# A helical minibinder against a Burkholderiales thioredoxin domain

The starting design was a 91-residue minibinder that rested its first and third helices against a thioredoxin domain-containing protein from Burkholderiales.

Target: MTAAPSSSSHDPGWQAICLCAEWCGVCREWEGVFETLSRSFPQVRFDWVDVEDEADALGELDIETFPTLLVAHGDRACFFGAVEPSSTQVSRLLDRLLADPHARRSESTEGHLLLHRLRASVLPKR

Starting binder: NDPYDRVARFLLKQGVKKAAALYGLSDEGRAEFEEGLLRRFMERMRRKLAALGREEFEYPEYRAIGIEVMREILEQDPEARRLLLELAARR

Helix 1 ran from the target's W23 along an acidic stretch spanning V51 to D62, while helix 3 lay against W23, D62, E64 and F66. All structures and binding effects here came from computation rather than experiment. Each candidate carried one replacement and was compared with the parent, the best design up to that point.

## Around the target's W23 and the start of helix 1

Y59->K scored far below the parent. The binder's Y59, on helix 3, had packed against the target's W23, E64 and F66, and with lysine there the complex could not be modelled reliably. A positive charge might seem to suit E64, but a thin, flexible chain probably could not replace a ring beside the target's aromatic residues.

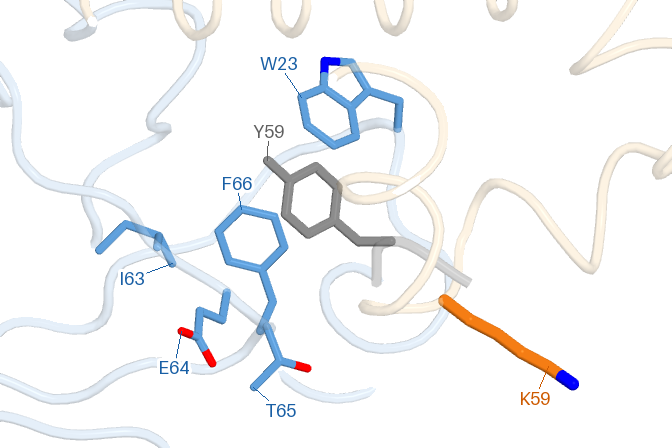
Y59->K overlaid on the parent's pose near target W23, E64 and F66, with the old side chain in gray, the new one in orange and target residues in blue. In every panel, a dashed line is a polar contact in that particular model; only those that persist from model to model count as bonds in the text.

F10->V was expected to reduce affinity sharply. From helix 1, the binder's F10 had reached the target's W23, V51, E52, A55 and L58, a largely nonpolar patch. The valine candidate had no dependable pose. Valine is hydrophobic too, but was likely too short to fill this space.

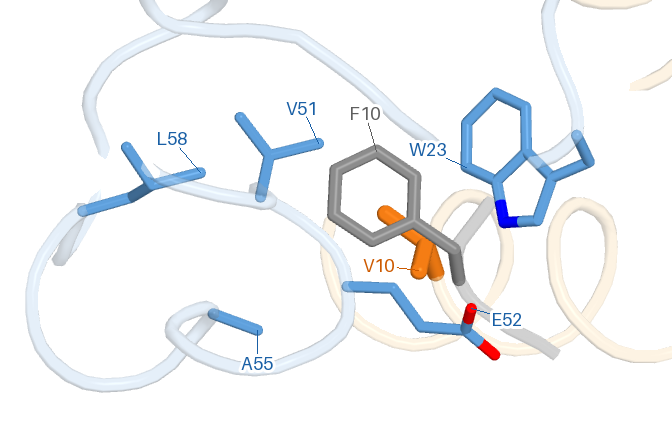
F10->V overlaid on the parent's pose among target W23, V51, E52, A55 and L58.

Y4->Q scored above the parent and took its place. Neither tyrosine nor glutamine made lasting contact with the target from this position early in helix 1, so the contacts did not explain the gain.

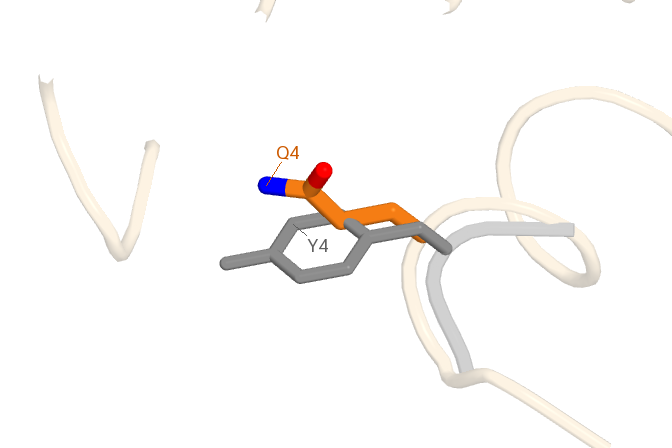
Y4->Q, with no target residue near enough to be drawn.

## Helix 1 and the target's acidic residues

K18->E fell far below the new parent. The binder's K18 had formed a salt bridge with the target's D62, whereas glutamate found no steady partner, and binder F10 also lost its contact with target E52. Reversing the charge probably turned attraction into repulsion.

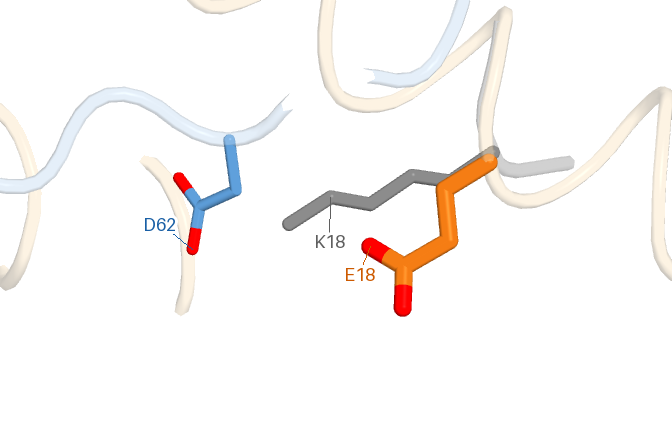
K18->E beside target D62.

With R6->S, a large drop in affinity was predicted. The binder's arginine had formed salt bridges with the target's E22 and E52 while packing against W23 and E52. Serine kept only the contact with W23, which suggested that the position needed arginine's reach and positive charge.

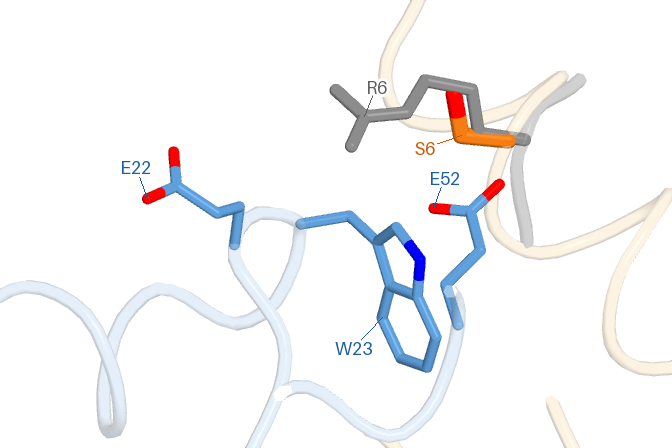
R6->S near target E22, W23 and E52.

Q14->Y scored below the parent. The binder's glutamine had only grazed the target's A55, L58, G59 and L61, while tyrosine packed against E60, L61 and D62. In exchange, binder K13 lost its contact with A55, and binder K17 its hydrogen bond to the G59 backbone. The bulky ring may have made its own contacts at its neighbours' expense.

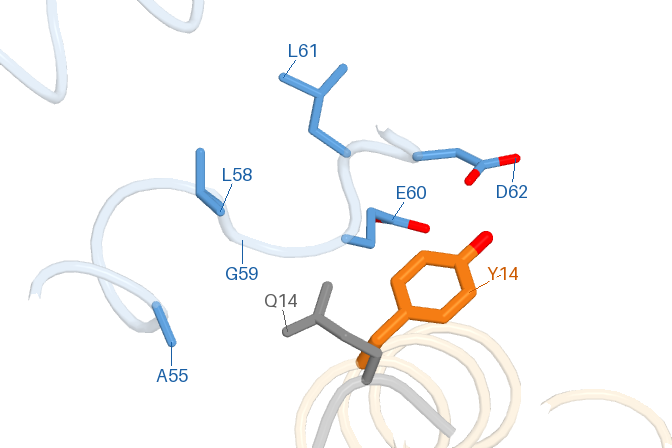
Q14->Y beside target A55 and the stretch from L58 to D62.

A21->S scored about level with the parent, so alanine stayed. Both residues packed against the target's E60, and serine added a hydrogen bond to it. Such a bond can be worth little when both partners must give up bonds to water to form it.

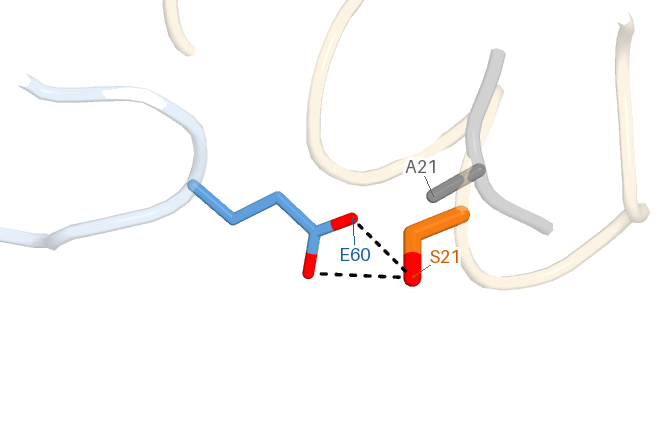
A21->S next to target E60.

K17->Y was expected to enhance affinity, and this candidate, which also carried Q4, became the parent. The binder's lysine had hydrogen-bonded to the backbone of target A55 and G59 and packed on G59. Tyrosine instead lay across D56, G59 and E60 and hydrogen-bonded to D56.

Nearby, binder K13 gained a salt bridge with D56 and binder K18 gained packing against D62, although F10 lost touch with E52. A broad ring with a polar tip plausibly suited this surface, covering the small glycine while offering a hydroxyl to the aspartate.

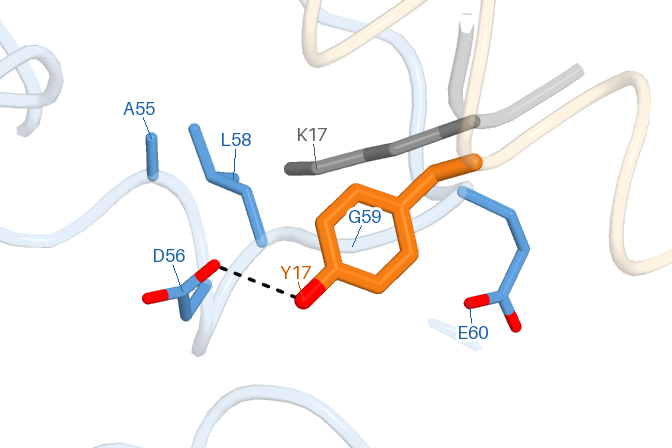
K17->Y against target A55, D56, L58, G59 and E60.

K13->I left the predicted affinity essentially unchanged and was not kept. Isoleucine preserved the packing against the target's A55 but gave up the salt bridge with D56. That newly formed bridge therefore seemed to contribute little.

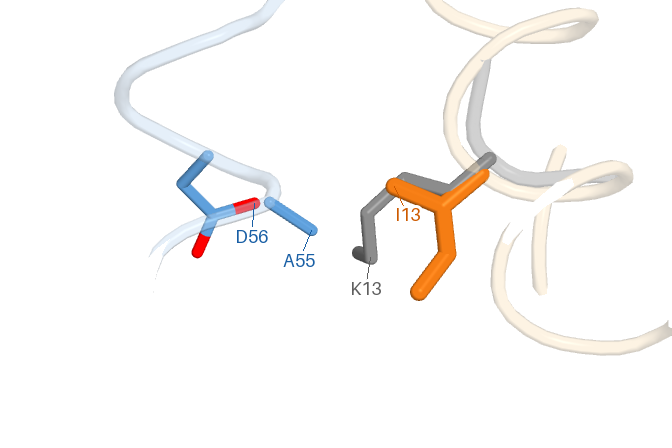
K13->I beside target A55 and D56.

## The W23 patch and the helices around it

V7->E scored far below the parent. The binder's V7, on helix 1, had packed against the target's W23, and glutamate left the complex without a reliable pose. It probably placed a charge where a nonpolar contact was needed, on a target face that was already acidic.

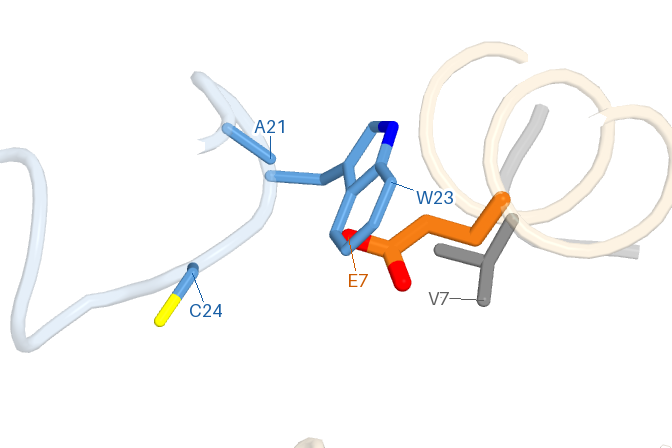
V7->E overlaid on the parent's pose near target A21, W23 and C24.

P60->R came out roughly even with the parent, which kept its proline. On helix 3, the binder's P60 had just brushed the target's E64 and T65. Arginine packed against T65 but formed no salt bridge with E64, so its charge apparently went unused.

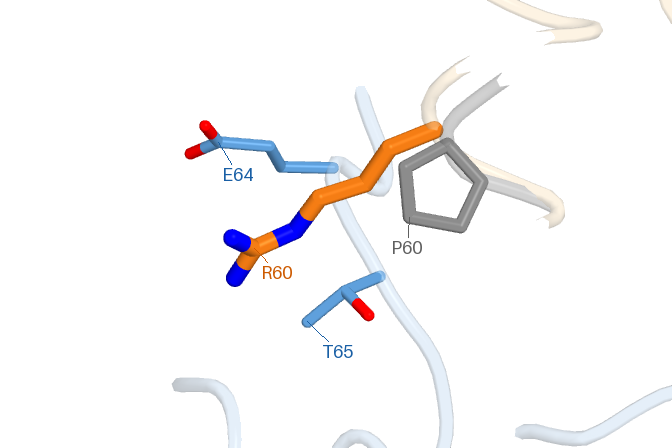
P60->R near target E64 and T65.

For F10->D, the expected loss of affinity was large. In this parent, the binder's phenylalanine packed against the target's W23, V51, A55 and L58, and with aspartate no trustworthy pose emerged. Like valine, aspartate lacked the ring's bulk, and it likely added the cost of burying a charge in a nonpolar patch.

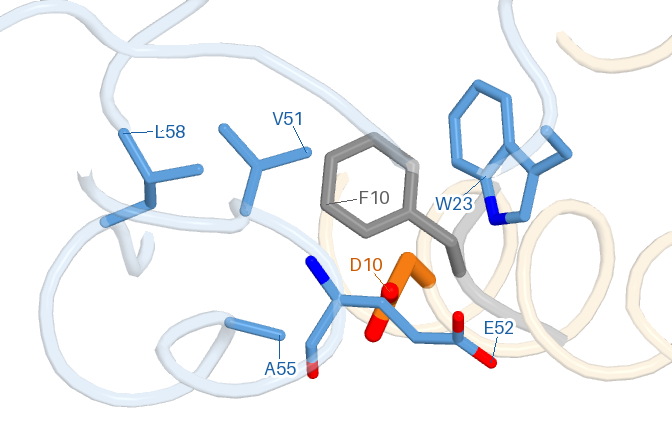
F10->D overlaid on the parent's pose among target W23, V51, E52, A55 and L58.

G36->A scored much the same as the parent and was not carried forward. Alanine generally favors a helix more than glycine does, but this position on the binder's helix 2 made no steady target contact with either residue.

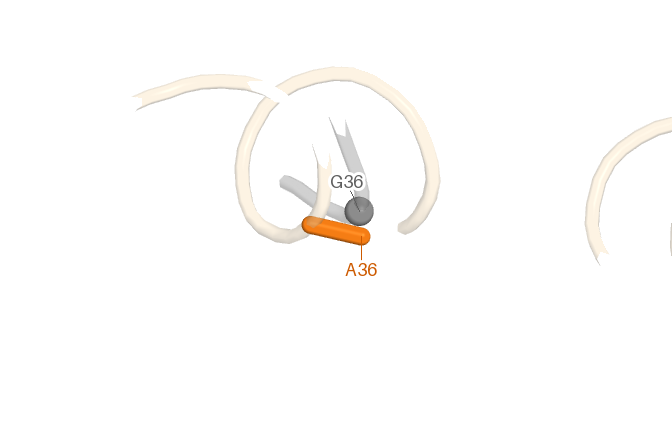
G36->A, with no target residue within drawing distance.

## The surface around the target's A55 and G59

Y17->L was expected to reduce affinity. Leucine still packed on the target's G59, but lost tyrosine's contacts with D56 and E60, including the hydrogen bond to D56. Binder K18 also lost its packing against D62. Since both lysine and leucine scored below tyrosine here, the advantage probably lay in the ring, its hydroxyl or both.

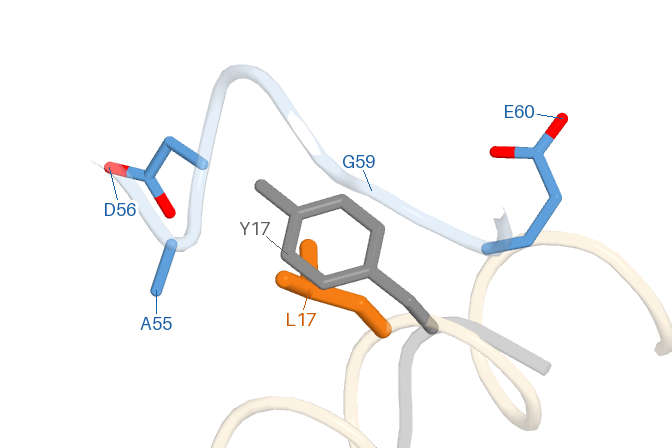
Y17->L against target A55, D56, G59 and E60.

K13->V scored on a par with the parent, and lysine remained. Valine made only glancing contact with the target's A55 and no salt bridge with D56. Together with the isoleucine result, this suggested that neither charge nor close packing mattered much at binder position 13.

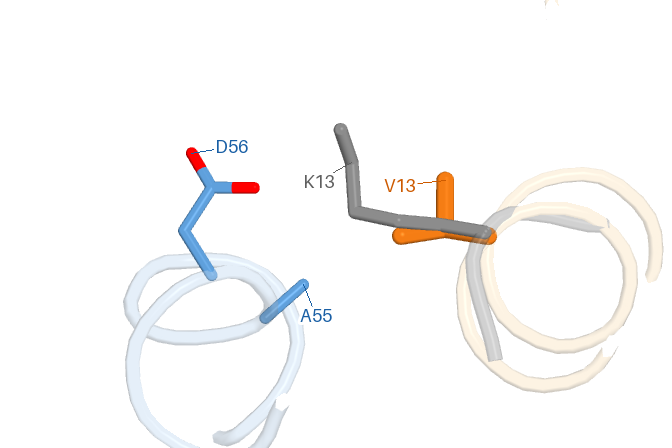
K13->V beside target A55 and D56.

## Helix 2 and the binder's aromatic side chains

F33->L made no appreciable difference to predicted affinity and was set aside. Neither residue held a contact with the target from helix 2, and the binder appeared to tolerate the smaller hydrophobic side chain.

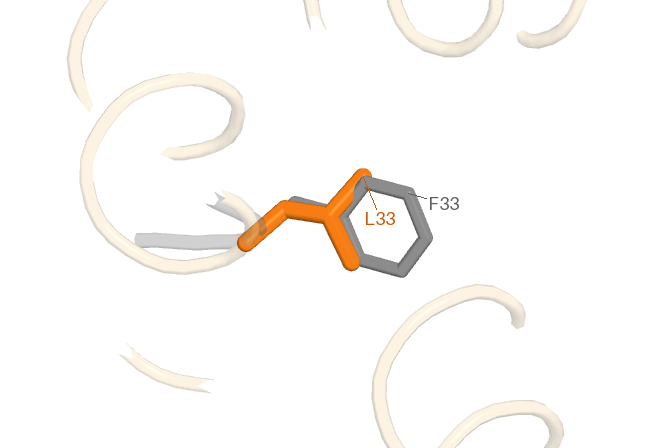
F33->L, with no target residue close enough to appear.

F10->V, now made in the parent carrying Q4 and Y17, again scored far below. The binder's phenylalanine had packed against target W23, V51, A55 and L58, and valine once more gave no dependable pose. The gains elsewhere apparently could not make up for the missing ring.

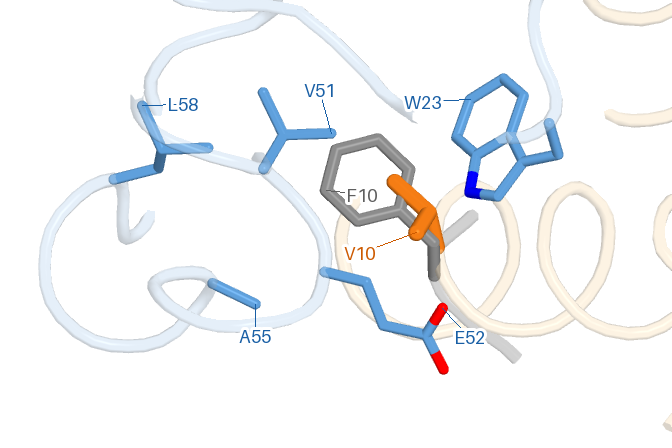
F10->V with target W23, V51, E52, A55 and L58.

Y59->L was expected to reduce affinity greatly. Leucine still touched the target's W23 but lost tyrosine's contacts with E64 and F66, and helix 1 changed partners too. Binder R6 gained salt bridges with target D50 and D53 but left W23, while F10 regained E52. Binder Q14 lost a hydrogen bond that it made to the L61 backbone in this parent, and Y17 lost its packing on E60.

The binder seemed to have shifted, and the added salt bridges did not compensate. With lysine and leucine both scoring poorly, position 59 probably needed a broad ring to span W23 and F66.

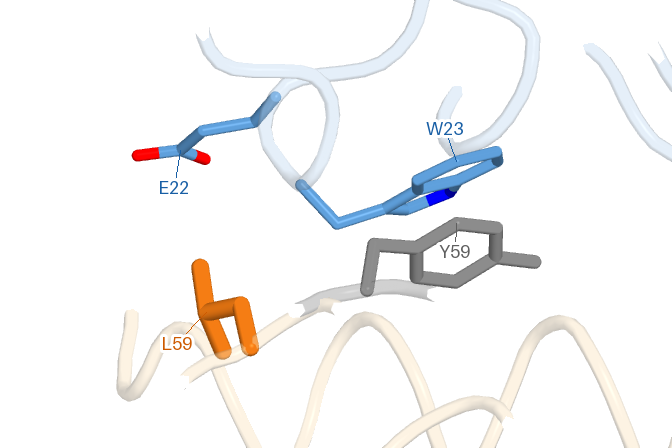
Y59->L near target E22 and W23, with the parent binder overlaid on the candidate's pose.

## The interface as a whole

The best design carried Y4->Q + K17->Y. It scored far above the starting design, and its interface was predicted with confidence.

Final binder: NDPQDRVARFLLKQGVYKAAALYGLSDEGRAEFEEGLLRRFMERMRRKLAALGREEFEYPEYRAIGIEVMREILEQDPEARRLLLELAARR

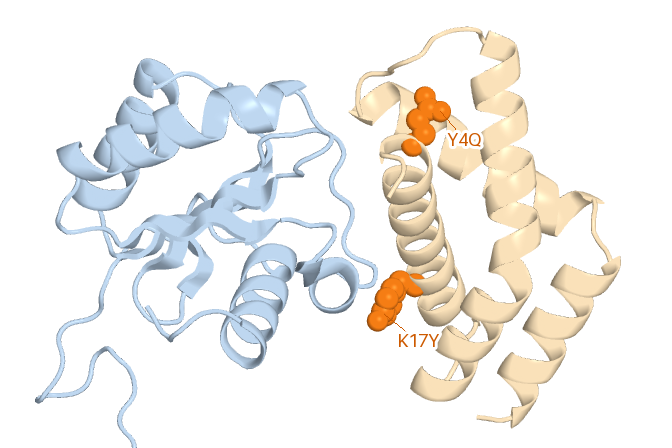
The final complex, with the target in pale blue, the binder in pale orange and the side chains that differ from the start as orange spheres.

The predictions favored nonpolar cover around the target's W23, supplied by the binder's V7 and the rings of F10 and Y59. Around that core, they favored long, positive side chains facing the target's acids: binder R6 toward E22 and E52, and K18 toward D62. Binder R63 also paired with D62, but was never varied.

Along the target's D56 to L61 stretch, the models preferred tyrosine at binder position 17 and glutamine over tyrosine at 14. Glutamine was also preferred at 4, for no reason evident from the contacts. Positions 13, 21, 33, 36 and 60 tolerated the replacements tried, without benefit.

The changes to avoid, according to the predictions, were removing the rings at 10, 17 or 59, placing acidic residues at 7, 10 or 18, and trading R6 for a short, neutral side chain.